The starting design is a 68-residue minibinder that lays two helices and a C-terminal tail against ribonuclease HI from the Patescibacteria group.

Target sequence: MRFTIYGDGGSRGNPGPAGSGAIVRDESGETVLTVSEFLGVATNNVAEYTAILRALERLSDHLGKNAKEADIRVCMDSMLVVKQMRSEWKLKHPGLKPLAARVGELVTHFNTVSFEHVYRDFNKDADRLANEAMDRGA

Starting binder sequence: QSLKELLPEEEQDEFDIDAEDAFEGLERLFNRIEDLAKENGASEEFFRELEEMRKEVEKFFDPLLPVR

In silico complex, binder last:
């Protein structure tokens, strides 16, 4: 089984009202689940990490025992986050370390998880879901 | 030997956080510039130049943030 996760986060101010958005698709391109979560006041990077954390968490719950047979491709338009998730760049901010650690734990639920950069034009659904969360304020 | 390693160890963590913040800020700035350019009908050449600048910034930061 293969799934693609598109994740994005945003804040209005950094920090400021923040939202996390993600969409999970199967091999046929069908939507399996979405994330649109208001975070209150947070930084842009907290919102981006939270988007991926929540998407992996919900996908793991959705697949149950089958998660260990799934290959996950995670796509984000933040080069910083992608490089940090791939262990190519250091992650030093104390507020991000717990989120990255939880993502690392969730990765072990699946057969494989990869992180890659995509251009913002190919991440519009995740961006929209994050903005919808910020617009709701809840 | 990277320039950061000339710093006292306690200052190396501050340097890493500063570099992380600087890259994030530039990435956000490039995103804002890209959005304004799209809204104002900028040429394909402008977007190619912007992408090249993003790549040059990434290249500059590679030795500042490596895991190893």
């Amino acid at each position: 089984m293969r799934f693609t996760i598109y994740g994005d986060g945003g804040s209005r101010g950094n920090p400021g009202p923040a939202g996390s958005g993600a969409i999970v698709r199967d091999e046929s391109g069908e939507t399996v689940l979405t994330v649109s979560e208001f975070l209150g006041v947070a930084t842009n990077n907290v919102a981006e990490y939270t988007a991926i954390l929540r998407a992996l968490e919900r996908l793991s719950d959705h697949l149950g025992k089958n998660a260990k047979e799934a290959d996950i491709r995670v796509c984000m338009d933040s080069m910083l986050v992608v490089k940090q998730m791939r262990s190519e760049w250091k992650l030093k901010h104390p507020g991000l370390k717990p989120l990255a650690a939880r993502v690392g734990e969730l990765v072990t639920h699946f057969n494989t998880v990869s992180f890659e950069h995509v251009y913002r034009d190919f991440n519009k659904d995740a961006d929209r879901l994050a903005n919808e969360a910020m617009d709701r304020g809840a | 030997q990277s320039l950061k390693e000339l710093l006292p160890e306690e200052e190396q963590d501050e340097f890493d956080i500063d570099a992380e913040d600087a890259f994030e800020g530039l990435e956000r700035l490039f995103n804002r510039i890209e959005d304004l350019a799209k809204e104002n009908g900028a040429s394909e050449e402008f977007f190619r130049e912007l992408e090249e600048m993003r790549k040059e910034v990434e290249k500059f930061f590679d030795p500042l943030l490596p895991v190893r």

The binder's first helix runs from target Lys90 and Lys92, past Met79 and Leu80, to Arg120 and Asp121, forming salt bridges at both ends. Its second helix meets target Tyr119 and Lys83, then joins the tail in packing around target Trp89.

All structures and binding effects described here come from computational prediction rather than measurement. Each variant is made from, and compared with, the best design so far, called the reference.

## Position 24

The first variant has serine in place of Glu24, a first-helix residue that hydrogen-bonds to target Asn14 and rests against Asn45 and Leu80. The prediction: a better binder. Ser24 trades those contacts for a hydrogen bond to target Asn45, which suggests that a short polar side chain fits more comfortably beside these asparagines. This variant becomes the reference.

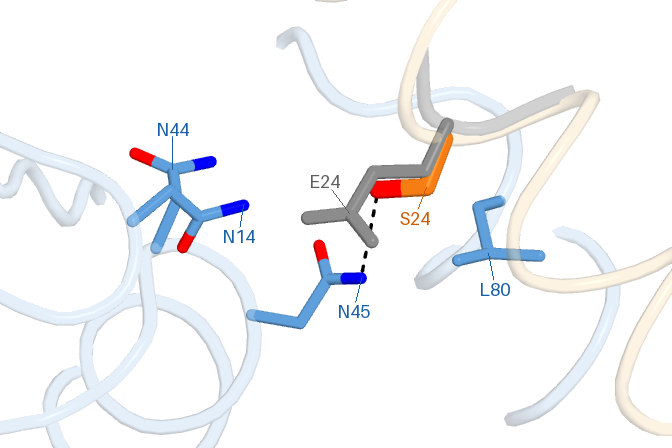
Serine (orange) in place of Glu24 (gray), with target Asn14, Asn44, Asn45 and Leu80 in blue. In every panel, a dashed line is a polar contact in that particular model; only those that persist from model to model count as bonds in the text.

## Position 23

Binder Phe23 sits against the target's hydrophobic patch of Met79, Leu80 and Trp89. With tyrosine in its place, the binder should bind about as avidly as the reference. Tyr23 keeps target Leu80 and Trp89 but leaves Met79, so either aromatic ring seems to serve. The edit is not kept.

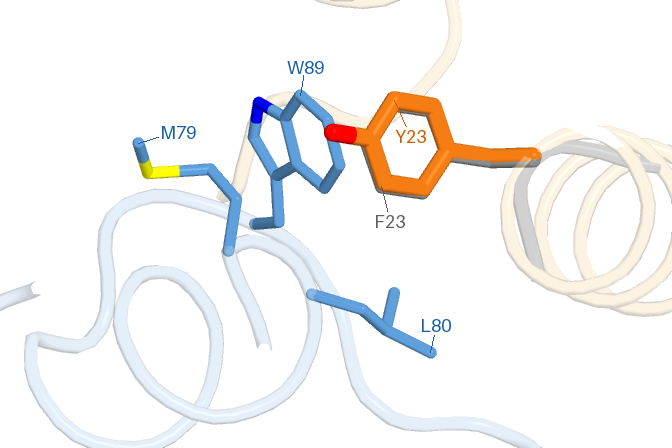
Tyrosine in place of Phe23, beside target Met79, Leu80 and Trp89.

## Position 60

This variant puts leucine in place of Phe60, a second-helix residue with no lasting target contact. Think of it as a neutral edit for predicted binding. Leucine does not engage the target either, which probably explains the result, and the reference stands.

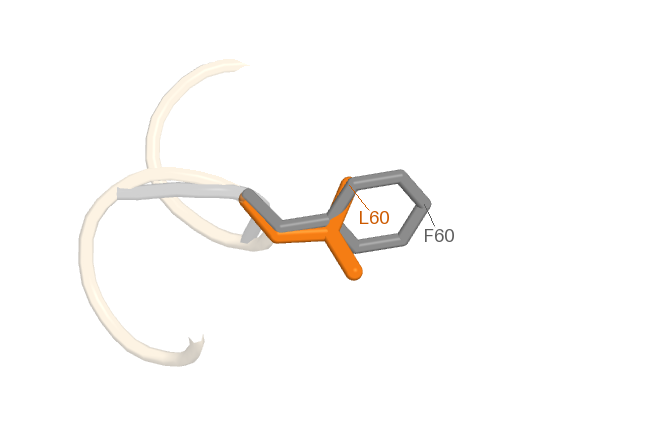
Leucine in place of Phe60, with no target residue near enough to draw.

## Position 68

Aspartate goes in place of Arg68, the binder's last residue, which has no regular partner on the target. What this produces is essentially unaltered predicted binding. Asp68 forms a salt bridge with target Lys90, but binder Val67 loses its backbone hydrogen bond to target Glu88, and the two changes may cancel. Arg68 stays.

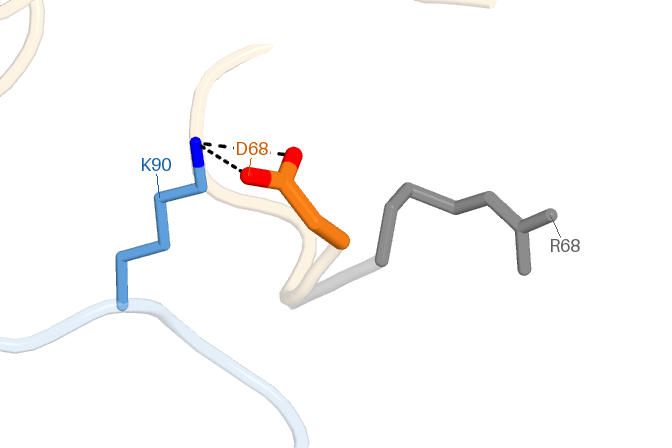
Aspartate in place of Arg68, beside target Lys90.

## Position 17

Leucine goes in place of Ile17, which leans on target Lys92 and His93 from the first helix. This variant should bind about as well as the reference. Leucine touches the same pair, so the branching of this side chain appears to matter little. The reference is unchanged.

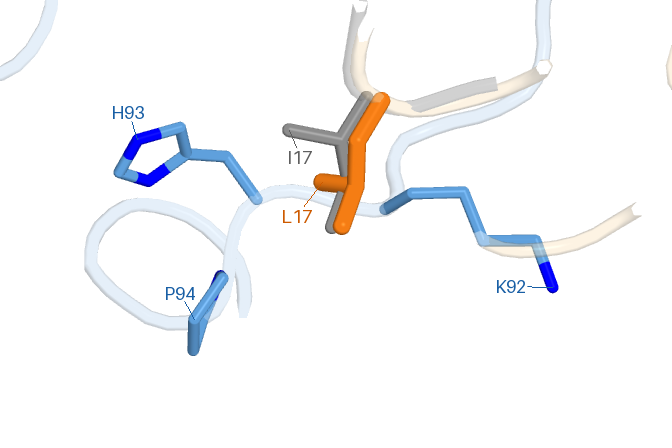
Leucine in place of Ile17, near target Lys92, His93 and Pro94.

## Positions 16, 23, 24 and 34

This variant has tryptophan in place of Asp16, alanine in place of Phe23, glutamine in place of Ser24 and tyrosine in place of Glu34. On the target, the old acids pair with Lys90 and Arg120, the ring covers the hydrophobic patch, and the serine bonds to Asn45. The prediction: a far worse binder.

The variant cannot be placed reliably on the target, so its contacts are unknown. Removing central packing along with salt bridges on both sides may be too much, but no single edit can be blamed. All are dropped.

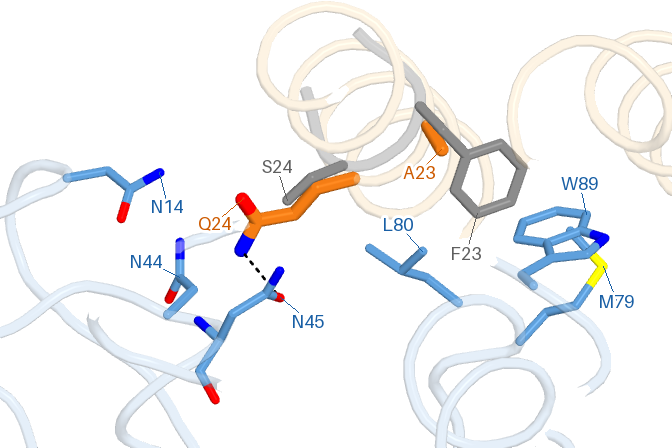
Glutamine in place of Ser24 and alanine in place of Phe23, with target Asn45, Met79, Leu80 and Trp89.

## Positions 27 and 51

Binder Glu27 lies against target Ser78 and Met79 and hydrogen-bonds to the Met79 backbone, while binder Glu51 rests on target Tyr119. With glutamine in place of Glu27 and glycine in place of Glu51, the binder should bind far less avidly than the reference.

Neither new residue holds a target contact. A carboxylate may be the better partner for that backbone, and glycine may loosen the second helix, though the effects cannot be separated. Neither edit is kept.

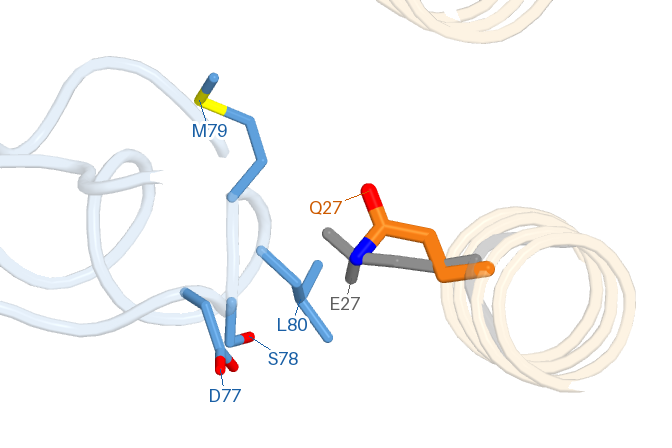
Glutamine in place of Glu27, near target Asp77, Ser78, Met79 and Leu80.

## Positions 24, 26, 51 and 53

The edits are glutamate in place of Ser24, phenylalanine in place of Leu26, alanine in place of Glu51 and lysine in place of Met53. Ser24 bonds to target Asn45 and Glu51 touches target Tyr119, while the other two make no consistent contact. Think of this set as a downgrade to predicted binding.

Glu24 bonds to target Asn14 and Asn45, and the other new residues do not engage. Undoing the earlier serine edit plausibly contributes, as may the lost tyrosine contact. The reference stands.

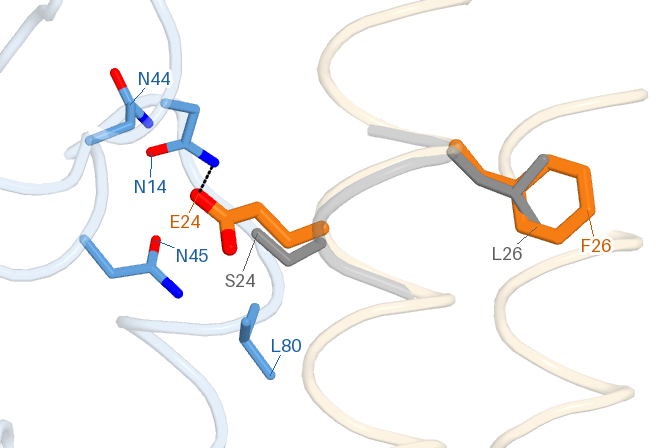
Glutamate in place of Ser24 and phenylalanine in place of Leu26, with target Asn14, Asn44, Asn45 and Leu80.

## Positions 16 and 58

Glutamine goes in place of Asp16, which pairs with target Lys90 and touches Lys92, and methionine in place of Glu58, which pairs with target Lys83 and touches Met79. What these edits produce is weaker predicted binding.

Gln16 lies against target Lys90 and Lys92, and Met58 against target Met79 and Trp89, with neither salt bridge remaining. The charge at 16 may matter, or the long methionine may fit poorly. Both edits are set aside.

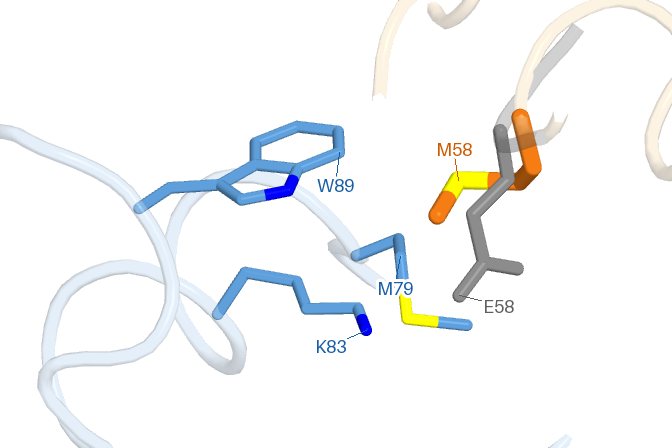
Methionine in place of Glu58, among target Met79, Lys83 and Trp89.

## Positions 4, 21, 28 and 65

This variant has histidine in place of both Lys4 and Asp21, glutamine in place of Arg28 and valine in place of Leu65. Lys4 sits near the like charge of target Lys90, Asp21 bonds to target His93, Arg28 meets target Asn14 and Asn44, and Leu65 holds target Trp89 and the Lys90 backbone. The variant should bind less tightly than the reference.

His4 only grazes the target and Val65 preserves the leucine's contacts, but His21 loses target His93 and Gln28 keeps only target Asn44. Those first-helix losses may explain the decline. Nothing is carried forward.

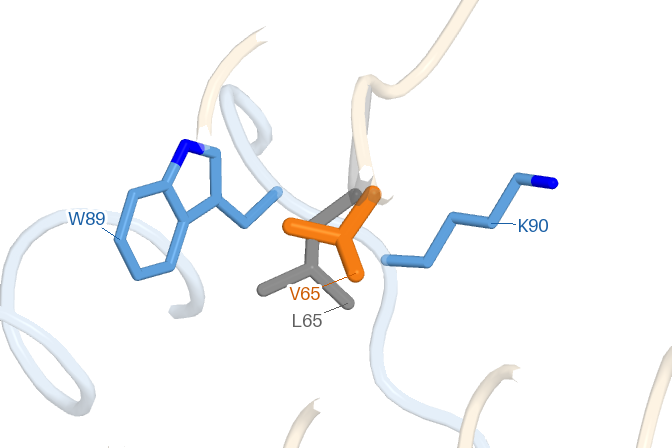
Valine in place of Leu65, beside target Trp89 and Lys90.

## Positions 34 and 51

Methionine goes in place of both Glu34, which forms a salt bridge with target Arg120 close to Asp121, and Glu51, which rests on target Tyr119. The prediction: a far worse binder. Met51 still touches the tyrosine, whereas Met34 finds no partner. The missing salt bridge is the likelier cause, although this pair alone cannot establish that. The reference is retained.

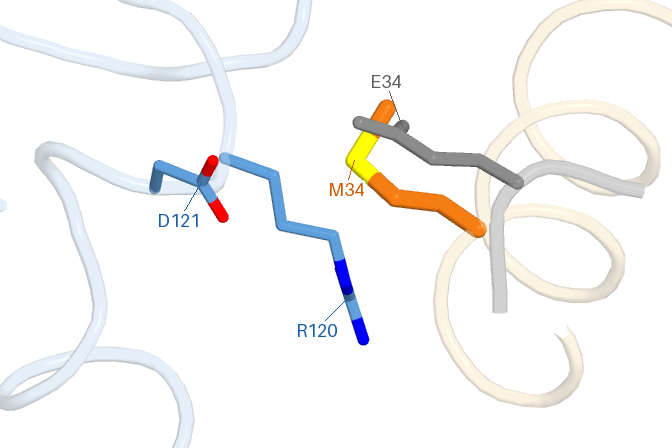
Methionine in place of Glu34, near target Arg120 and Asp121.

## Positions 20, 31, 34 and 51

The edits are leucine in place of Glu20, tyrosine in place of Asn31, tryptophan in place of Glu34 and glycine in place of Glu51. Glu20 contacts target Leu80, His93 and the Lys92 backbone, Asn31 and Glu34 engage target Arg120, and Glu51 touches target Tyr119. This binder should bind less avidly than the reference.

Leu20 shifts to target Lys90 and Lys92, and Tyr31 hydrogen-bonds to target His117 and the Asp77 backbone. Trp34 only brushes the target, and Gly51 loses contact. The new bonds apparently fail to offset the losses, which again include the salt bridge from 34. The set is dropped.

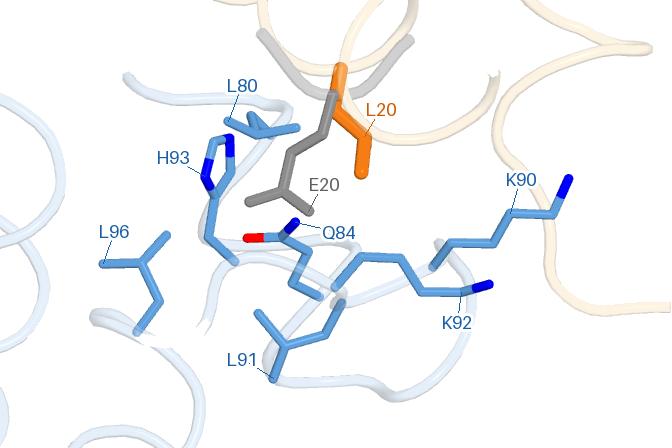
Leucine in place of Glu20, with target residues including Leu80, Lys90, Lys92 and His93.

## Positions 61 and 65

Tryptophan goes in place of Phe61 in the second helix, and phenylalanine in place of Leu65 in the tail. Both old residues press against target Trp89. Think of the pair as a downgrade to predicted binding.

Both larger side chains still reach Trp89, but binder Val67 and Glu20 lose hydrogen bonds to the target backbone at Glu88 and Lys92. The extra bulk may nudge the binder out of position. Neither edit is kept.

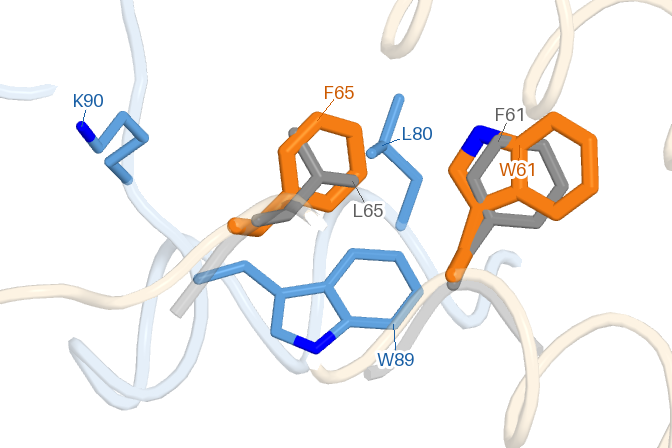
Phenylalanine in place of Leu65 and tryptophan in place of Phe61, with target Leu80, Trp89 and Lys90.

## Positions 20 and 58

Serine goes in place of Glu20, which contacts target Leu80, His93 and the Lys92 backbone, and valine in place of Glu58, which touches target Met79 and pairs with Lys83. What these edits produce is tighter predicted binding.

Ser20 only skims target Leu80 and Gln84, and Val58 lightly touches target Met79, Lys83 and Trp89. Binder Glu27 gains a hydrogen bond to target Ser78, while Asp16 loses its salt bridge to target Lys90. These contacts do not readily explain the gain, though short, neutral side chains may be easier to bury beside the hydrophobic patch. Both edits enter the new reference.

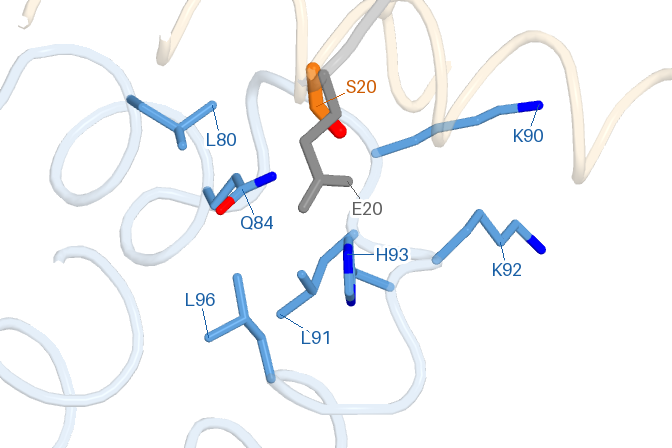
Serine in place of Glu20, with target residues including Leu80, Gln84, Lys92 and His93.

## Positions 3, 23, 49 and 63

This variant has phenylalanine in place of Leu3, tyrosine in place of Phe23, leucine in place of Glu49 and glutamate in place of Pro63. Only Phe23 consistently touches the target, at Met79, Leu80 and Trp89. The variant should bind more tightly than the reference.

Tyr23 covers the same patch, and the other three remain out of contact. Binder Glu51 gains a hydrogen bond to target Tyr119, while Glu27 loses contact with target Ser78 and packing against Met79. Tyrosine alone is neutral in the earlier background, so effects within the binder may contribute, but the contacts leave the cause open. All four edits are carried forward.

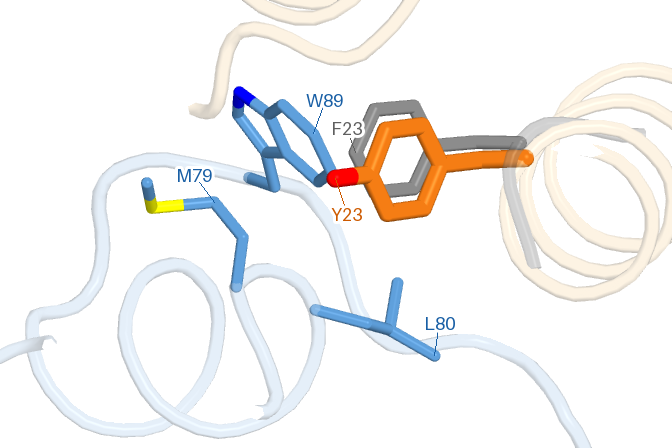
Tyrosine in place of Phe23, against target Met79, Leu80 and Trp89.

## Position 51

Methionine goes in place of Glu51, which now both touches and hydrogen-bonds to target Tyr119. The prediction: no appreciable change in binding. Met51 keeps the packing without the hydrogen bond, so that bond seems dispensable. This also points to the loss of Glu34 as the trouble in the double-methionine variant, although the background differs. Glu51 stays.

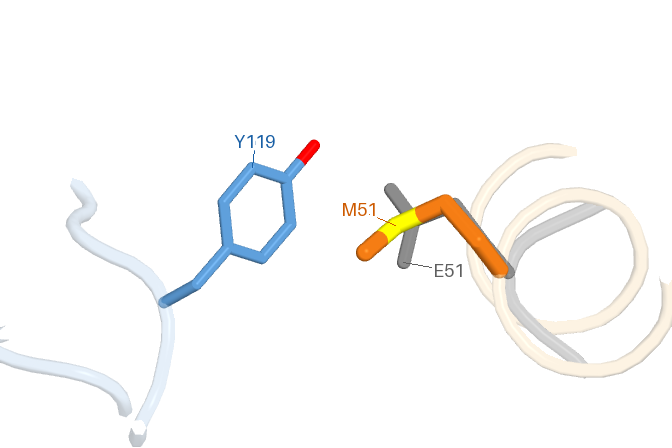
Methionine in place of Glu51, beside target Tyr119.

## Positions 4, 28, 34 and 54

The edits are isoleucine in place of Lys4, proline in place of Arg28, arginine in place of Glu34 and tyrosine in place of Arg54. Lys4 and Arg54 lie near like charges, target Lys90 and Arg120 respectively. Arg28 meets target Asn14 and Asn44, and Glu34 pairs with target Arg120. This binder should bind less avidly than the reference.

Ile4 and Pro28 make no lasting contact, while Arg34 and Tyr54 settle on target Tyr119. Any relief from repulsion is probably outweighed by the lost polar contacts and a proline in mid-helix. The reference stands.

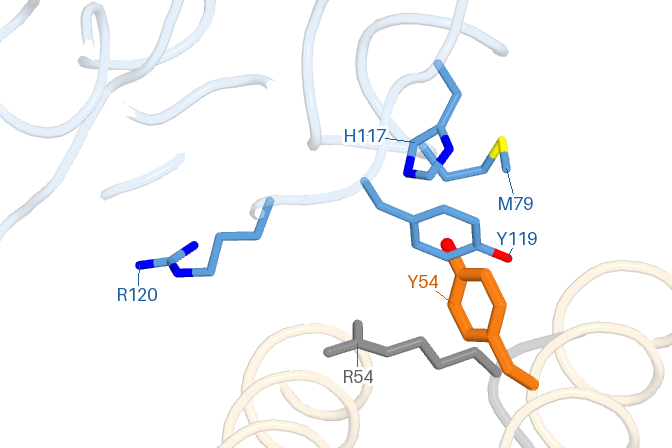
Tyrosine in place of Arg54, near target Met79, His117, Tyr119 and Arg120.

## Positions 21, 27, 61 and 66

This variant has isoleucine in place of Asp21, leucine in place of Glu27 and glutamate in place of both Phe61 and Pro66. Glu27 bonds to the backbone of target Met79, and Phe61 rests on target Trp89. Asp21 just grazes target His93, as Pro66 does target Glu88 and Lys90. Think of this set as a large downgrade to predicted binding.

No dependable bound arrangement emerges. Leucine's side chain cannot make the hydrogen bond, and glutamate is a poor substitute for a ring against tryptophan, so either or both could be responsible. None of the edits is kept.

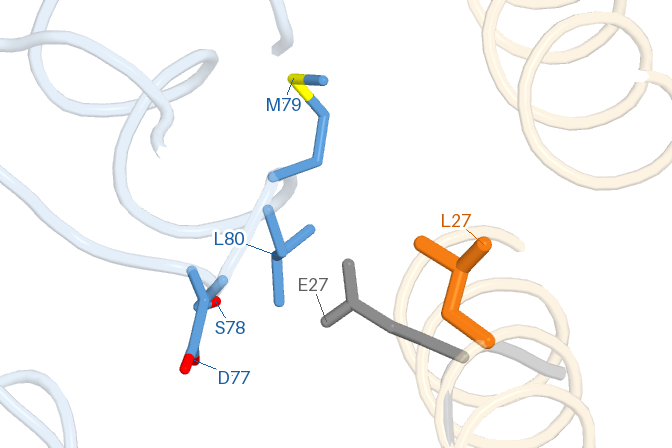
Leucine in place of Glu27, with the variant overlaid on the reference's pose near target Asp77, Ser78, Met79 and Leu80.

## Position 35

Tryptophan goes in place of Asp35, which forms a salt bridge from the first helix to target Arg120. What this produces is weaker predicted binding. Trp35 finds no stable contact, and binder Glu34 also loses its bridge to Arg120, suggesting that the two acids hold the arginine together. The edit is dropped.

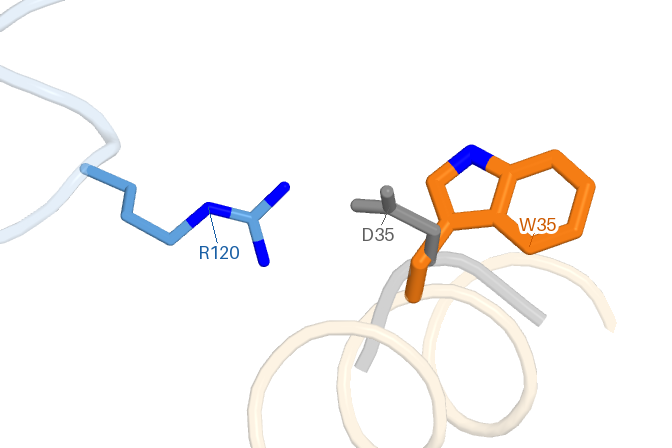
Tryptophan in place of Asp35, near target Arg120.

## The final design and what the target favors

The best design is the variant edited at positions 3, 23, 49 and 63. It differs from the start by Phe3, Ser20, Tyr23, Ser24, Leu49, Val58 and Glu63, and is predicted to bind far better, with a confidently modelled interface.

Final binder sequence: QSFKELLPEEEQDEFDIDASDAYSGLERLFNRIEDLAKENGASEEFFRLLEEMRKEVVKFFDELLPVR

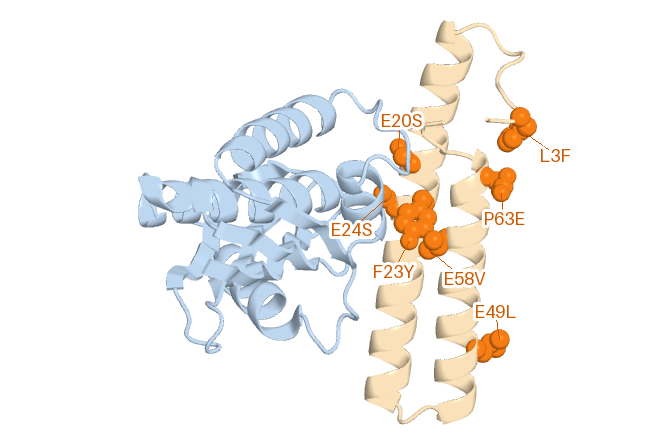
The final complex, with the target in pale blue, the binder in pale orange and side chains that differ from the start as orange spheres.

The predictions favor a hydrophobic center with acidic flanks. In the center, phenylalanine or tyrosine at binder position 23 covers target Met79, Leu80 and Trp89. Binder Phe61, Leu65 and Val67 gather around that tryptophan, and the tail makes backbone hydrogen bonds to target Glu88 and Lys90. Around this center, small side chains are favored: serine at 24, and serine at 20 with valine at 58, tested only as a pair.

On the flanks, binder Glu34 and Asp35 pair with target Arg120, Asp13 and Asp16 with target Lys92 and Lys90, and Asp62 with target Lys83. Of these acids, only Asp35 is tested alone, though every variant that replaces Glu34 is predicted to bind more weakly. Combined edits also argue for keeping binder Glu27 against the backbone of target Met79, and binder Arg28 beside target Asn14 and Asn44. Position 51 appears to want a side chain long enough to reach target Tyr119, and either glutamate or methionine serves.

The predictions discourage removing the acids that face target Arg120. With less certainty, since these edits come in groups, they also discourage stripping the ring from 23, enlarging 61 and 65 together, placing a charge at 61, and putting glycine at 51 or proline at 28 within the helices.